Student: How can a small protein grip a surface where greasy side chains lie among charges and backbone groups that water already satisfies?

Tutor: It has to cover the greasy parts without stranding polar groups. Our target is a CBS domain-containing protein from Candidatus Woesearchaeota, and the site spans helices, strands and loops. All structures and binding effects here are computed, with no experimental measurement behind them.

Student: The target sequence is: MHLEPEELKTIRKQLNLTQSGLAKLAGVSQSLIAKIEAKSIDPTYSKVKKIASALATQQSKGARKIGSVMTRKVIYVSPSDTIKTAIDRMKKDKISQMPVIKNGMSVGLISEAIILDAITRGKTPDCELRGIMHDAPPIVSFDAPLELATGMLKYCPLLLVVKDGQFVGVVTRTDILKGYG

The starting minibinder, our first parent sequence, is: MSKFFKFLRYRKFSPSEELPPYVYLPPNLSLFAYEVVHKVLKEISPEIAEEYERLYKEYLKEQ

Modelled complex:
Amino acid sequence: MHLEPEELKTIRKQLNLTQSGLAKLAGVSQSLIAKIEAKSIDPTYSKVKKIASALATQQSKGARKIGSVMTRKVIYVSPSDTIKTAIDRMKKDKISQMPVIKNGMSVGLISEAIILDAITRGKTPDCELRGIMHDAPPIVSFDAPLELATGMLKYCPLLLVVKDGQFVGVVTRTDILKGYG
Amino acid sequence: MSKFFKFLRYRKFSPSEELPPYVYLPPNLSLFAYEVVHKVLKEISPEIAEEYERLYKEYLKEQ
Repeated sequence: MHLEPEELKTIRKQLNLTQSGLAKLAGVSQSLIAKIEAKSIDPTYSKVKKIASALATQQSKGARKIGSVMTRKVIYVSPSDTIKTAIDRMKKDKISQMPVIKNGMSVGLISEAIILDAITRGKTPDCELRGIMHDAPPIVSFDAPLELATGMLKYCPLLLVVKDGQFVGVVTRTDILKGYG
Repeated sequence: MSKFFKFLRYRKFSPSEELPPYVYLPPNLSLFAYEVVHKVLKEISPEIAEEYERLYKEYLKEQ
């Protein structure tokens, strides 16, 4: 079991949920919640996952959302665009990184750092971005808690944001830092 | 520009009732993106990270 009984009771109470309230949200019986907290049952793995998901959803309700800080415009390039095009686009729109998109799909990432590395390796301005781009960045929900984005941005400079199955924006480290304080 | 992005769609894999609704397994998920998301989810809940990993392994079998 990955969720300890004492931890479950503590988190539930912090969220101002009754055992019955949590059970309803998780799609399990109130009796199951009570027995887990009383240490009288080892729940199935499936039940533990439902309870964990319900708790995470409830914890996120009070958090700022990714949509509240995101840049609502997705400036992008294609894999067939050149280094020159990417540089011009970043200069024009005053951005340091962009997703690479082909046929409506995120296929890569380009940035000032990626282009500088390519230049030091002898690539010329007419080199296509498919030859230097890095792996596609994470895609996150518009409604996800901001904590998820700040964690991911430790490892990637840009995230793509989705709402209702559509790309609606990006989140960068700059977006996060503008709101810090 | 907003009309253009109505056509930049990705198909959700299947949301799991065992994941928060804001956690997706999108199409064309790179290994790098998977690893970043998994690492961050694990800090939130090991149970959620395990379900995300299970779904990713199913996605790989479909490739």

What happens with F5Q and F32L in the binder?

Tutor: Computed binding goes down. Phe5, in the first helix, rests against the target's Val74 and Tyr76, while polar Gln finds no lasting partner. In the second helix, Leu32 keeps the target's Asp135 but loses Cys156. Either loss could matter.

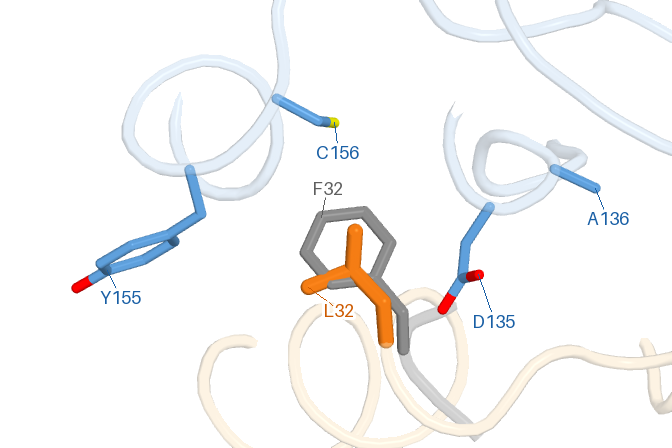
F32L near the target's Asp135 and Cys156, with the old side chain gray, the new one orange and target residues blue. Throughout, dashed lines are the polar contacts of just the one model drawn; the text follows the consensus of the predictions, so the two can differ.

Student: What about F32I, A33V and K39I, all in the second helix?

Tutor: This variant underperforms in silico. Ile32 only grazes the target's Asp135 and misses Cys156, and Ile39 largely gives up the target's Tyr155, which Lys lay against. Val33 meets the target's Pro138 just as Ala did. The branched replacements at 32 and 39 may lack reach.

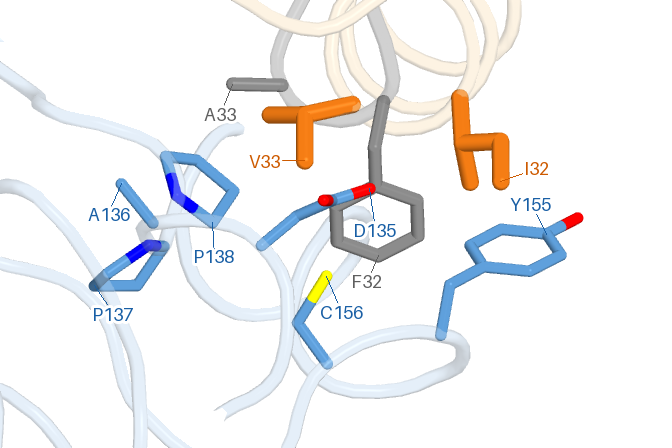
A33V and F32I with the target's Asp135, Pro138 and Cys156.

Student: And N28F with V40E?

Tutor: They are predicted to destabilize the complex greatly, and no reliable arrangement emerges. In the parent, loop residue Asn28 hydrogen-bonds to the backbone of the target's Ser106, which a Phe side chain cannot do. Val40 sits against the target's Leu148, Gly151 and Met152, where burying a charge is probably costly.

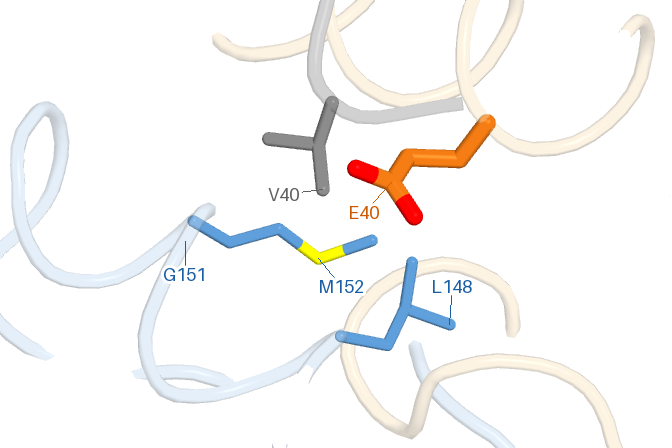
V40E laid onto the parent's pose, beside the target's Leu148, Gly151 and Met152.

Student: How do F4K and E51F fare?

Tutor: Computed binding drops. Phe4 leans on the target's Tyr76, whereas Lys merely brushes Asp164 and Gly165. In the third helix, Phe51 loses Glu's faint contact with the target's Lys49. The binder also moves, taking its Phe5 off the target's Val74 and Tyr76.

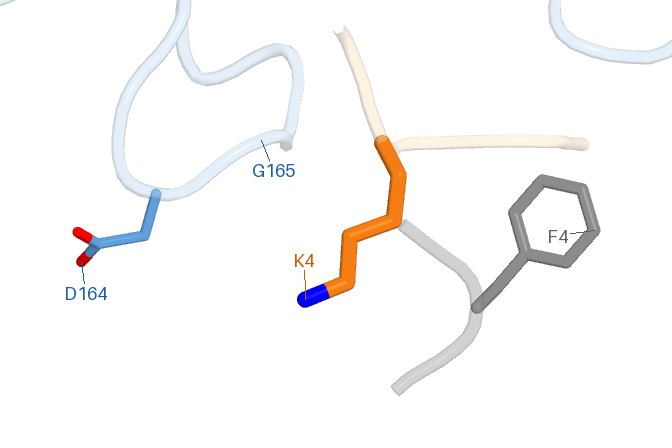
F4K near the target's Asp164 and Gly165, with the old binder laid onto the new pose.

Student: What about S14A and Y24F?

Tutor: The pair outperforms in silico and becomes the parent sequence. Loop position 14 has no persistent target contact either way. Strand residue 24 keeps the target's Ser141 and Val162 and adds Ile139 and Val140. Shedding the hydroxyl may suit this mostly nonpolar patch, though the two changes aren't separated. Binder Phe5 again leaves the target's Val74 and Tyr76, so those contacts seem dispensable.

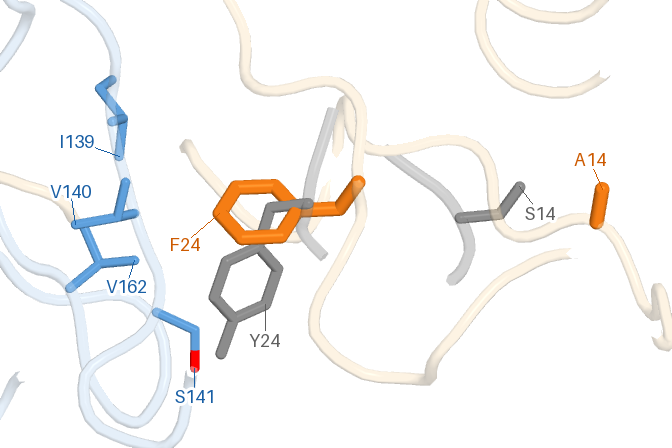
Y24F and S14A, with the target's Ile139, Val140, Ser141 and Val162.

Student: What do L8N and V40A do?

Tutor: Computed binding goes up, and both carry forward. Loop residue 8 loosens its contact with the target's Gly165. Ala40 keeps the target's Gly151 and Met152 but releases Tyr155. Lost contacts hardly explain a gain, but a small residue facing glycine may let the helices settle together. As the binder shifts, its Glu18 reaches the target's Ser46 and Lys49.

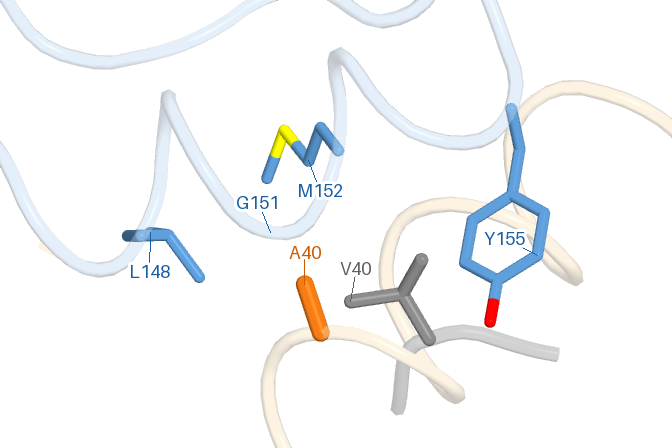
V40A facing the target's Leu148, Gly151, Met152 and Tyr155.

Student: And E18W with F24Y?

Tutor: This variant underperforms badly in silico. Loop residue Glu18 has a hydrogen bond to the target's Ser46 and a salt bridge to Lys49, and Trp keeps neither. Tyr24 retains the ring's neighbors and makes a backbone hydrogen bond with the target's Ile139, so the lost charge is the likelier cause.

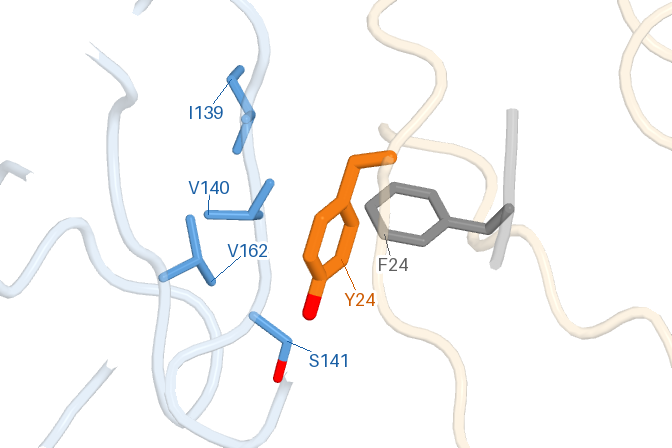
F24Y by the target's Ile139 to Ser141 and Val162, with the old binder laid onto the new pose.

Student: What about P21T and Y22R?

Tutor: Computed binding falls steeply, and the binder cannot be placed reliably. In the parent, loop residue Pro21 touches the target's Thr57, and strand residue Tyr22 covers Ala144, Pro145 and Leu148. Arg plausibly suits that greasy patch poorly, and losing proline may loosen the loop.

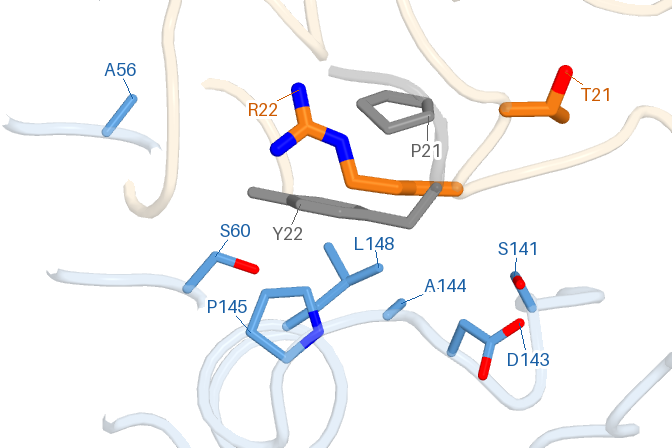
Y22R and P21T, with the target's Ala144, Pro145 and Leu148.

Student: How about F4Y, F7W and R9G?

Tutor: Together they are predicted to stabilize the complex, giving a new parent sequence. Phe4 by now only skims the target's Tyr76, whereas Tyr4 lies against Phe167, ring to ring. Loop positions 7 and 9 give up faint contacts. The binder resettles, and its Glu18 now forms salt bridges with the target's Lys9 and Arg12. No single change can claim the gain.

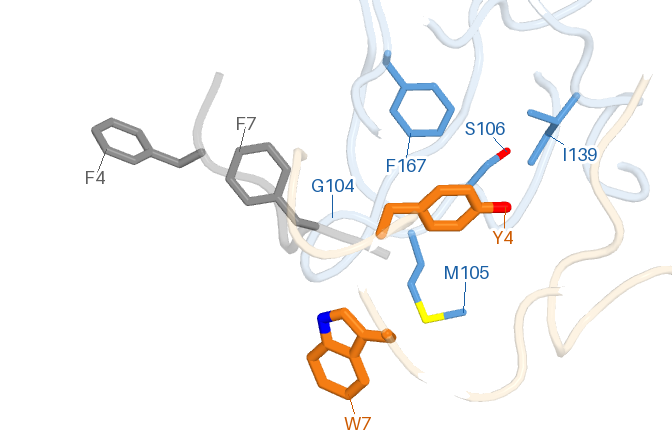
F4Y and F7W, with the target's Ile139 and Phe167 and the old binder laid onto the new pose.

Student: What follows from F32Y and E43G?

Tutor: A large drop in computed binding. Tyr32 keeps the target's Asp135 but loses Cys156, as Leu and Ile did. Gly43 removes a salt bridge to the target's Lys154 and may weaken the second helix, since glycine favors flexibility.

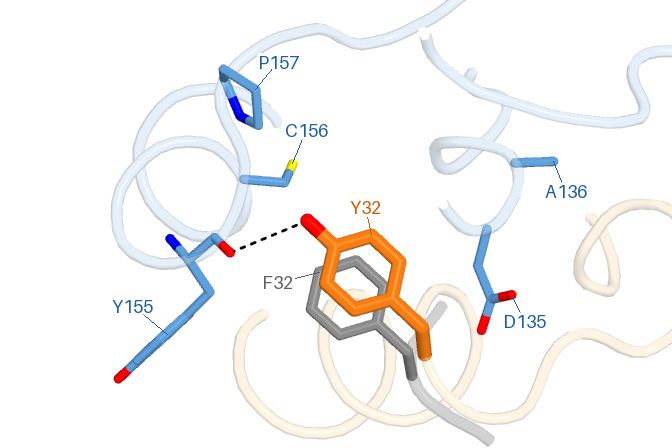
F32Y beside the target's Asp135 and Cys156.

Student: And A40Y with L41V?

Tutor: They are predicted to destabilize the complex strongly. Tyr40 adds the target's Leu148 to Gly151 and Met152, while shorter Val41 loses Leu148. The bulky ring may crowd the spot opposite the glycine, so an extra contact need not help.

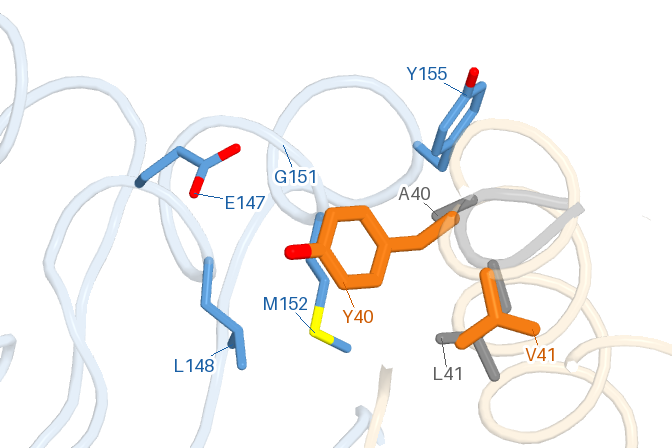
A40Y and L41V near the target's Leu148, Gly151 and Met152, with the old binder laid onto the new pose.

Student: What about S30T and L41I?

Tutor: The variant underperforms in silico. Loop residue 30 eases away from the target's Asp135, and residue 41 from Leu148. Both replacements branch next to the backbone, which may spoil the fit; Val41 also lost its hold.

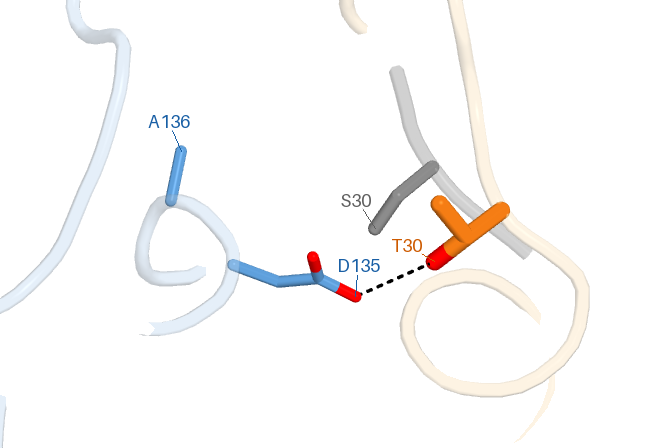
S30T near the target's Asp135 and Ala136.

Student: How do Y4H and S30E compare with the parent?

Tutor: Computed binding is lower. His4 loses the target's Phe167. Glu30 gains a hydrogen bond to the backbone of the target's Ala136, but puts negative charge beside Asp135, where repulsion may outweigh it.

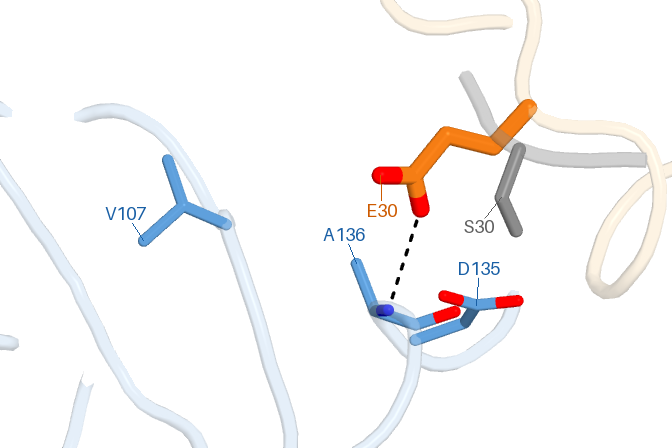
S30E near the target's Asp135 and Ala136.

Student: And M1F with E18Q?

Tutor: These are predicted to destabilize the complex. Terminal Met1 only brushes the target's Val74 and Gly165, and Phe finds no firm footing. Gln18 has Glu's shape without its charge and loses the target's Lys9, Arg12 and Lys13, suggesting that the charge matters.

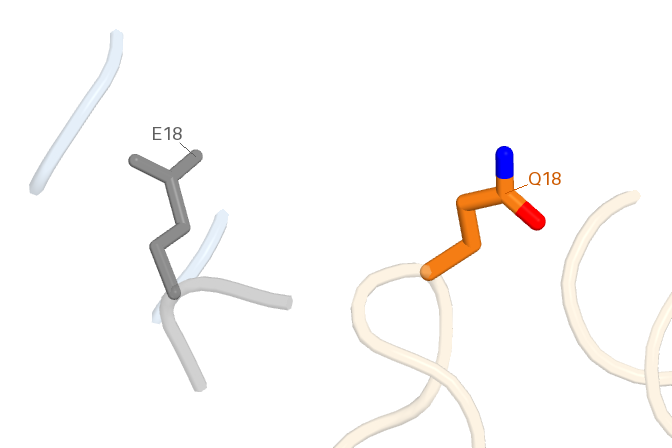
E18Q with the old binder laid onto the new pose and no target residue close enough to draw.

Student: What about Y4S and V37L?

Tutor: Computed binding goes down sharply. Ser4 trades ring contact with the target's Phe167 for glancing touches. In the second helix, Leu37 keeps the target's Met152 but loses Pro138, perhaps fitting less well than compact Val. Binder Asn28 also loses its hydrogen bond to the target's Ser106.

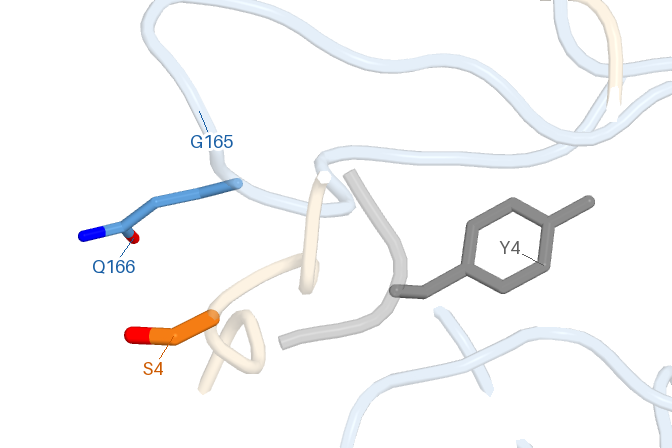
Y4S near the target's Gly165 and Gln166, with the old binder laid onto the new pose.

Student: What do S2I and E18N do?

Tutor: They underperform in silico by a wide margin. First-helix position 2 switches from the target's Gln166 to Lys73. Neutral Asn18 loses the salt bridges and has no lasting partner, like Gln and Trp before it.

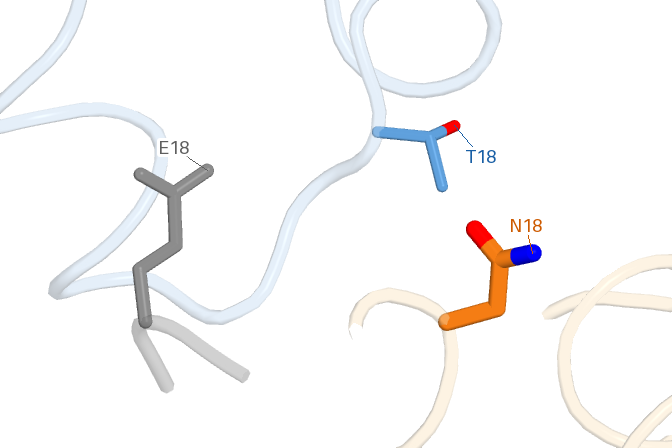
E18N near the target's Thr18, with the old binder laid onto the new pose.

Student: And Y4L with F24D?

Tutor: The predicted destabilization is large. Leu4 scarcely reaches the target's Phe167. Asp24 loses the target's Ile139, Val140, Ser141 and Val162, along with the backbone hydrogen bond to Ile139. A short, charged side chain probably cannot replace a ring here.

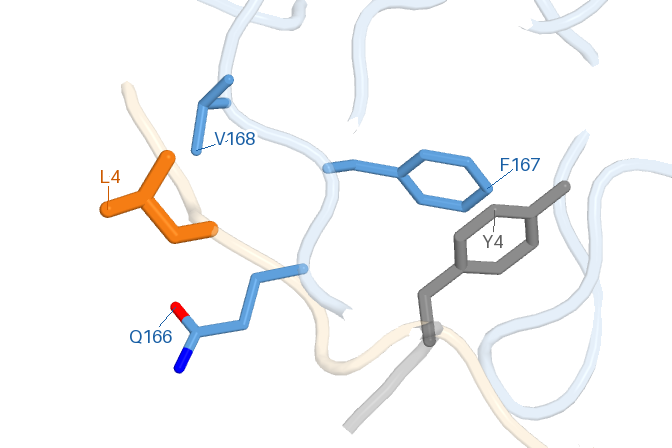
Y4L near the target's Gln166 and Phe167, with the old binder laid onto the new pose.

Student: Which design comes out best overall?

Tutor: The one carrying F4Y, F7W, L8N, R9G, S14A, Y24F and V40A. It far outperforms the start in silico, and its interface is predicted with confidence.

Its sequence is: MSKYFKWNGYRKFAPSEELPPYVFLPPNLSLFAYEVVHKALKEISPEIAEEYERLYKEYLKEQ

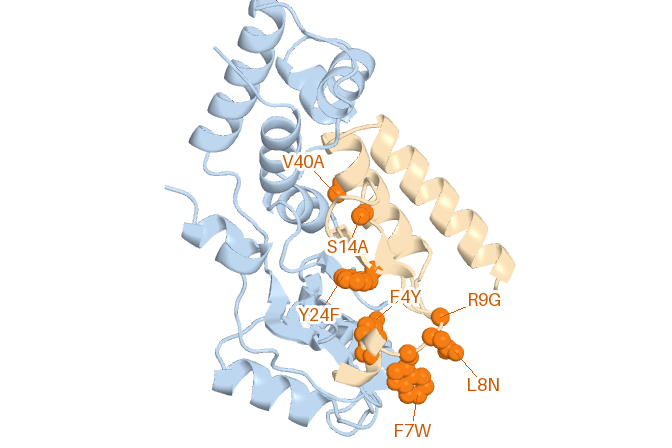
The final complex, with the target pale blue, the binder pale orange and side chains that differ from the start as orange spheres.

Student: So what does this target want from a binder?

Tutor: The changes came in groups, so individual preferences are inferences. The predictions favor a binder strand whose backbone pairs with the target's Ile139 and Ser141, with Tyr22 covering the target's Ala144, Pro145 and Leu148, and Phe24 against its Ile139 and Val162. Binder Tyr4 and Phe5 add rings against the target's Phe167.

Along the binder's second helix, they favor Phe32 reaching the target's Cys156, Val36 and Val37 against its Pro138 and Met152, small Ala40 opposite its Gly151, and Leu41 on its Leu148. Around that core, binder Glu18 pairs with the target's Lys9 and Arg12, Glu43 with its Lys154, and Asn28 with its Ser106 backbone.

They disfavor charge at binder positions 22, 24 and 40, bulk at 40, Val or Ile at 41, an acid at 30, and losing the negative charge at 18 or 43.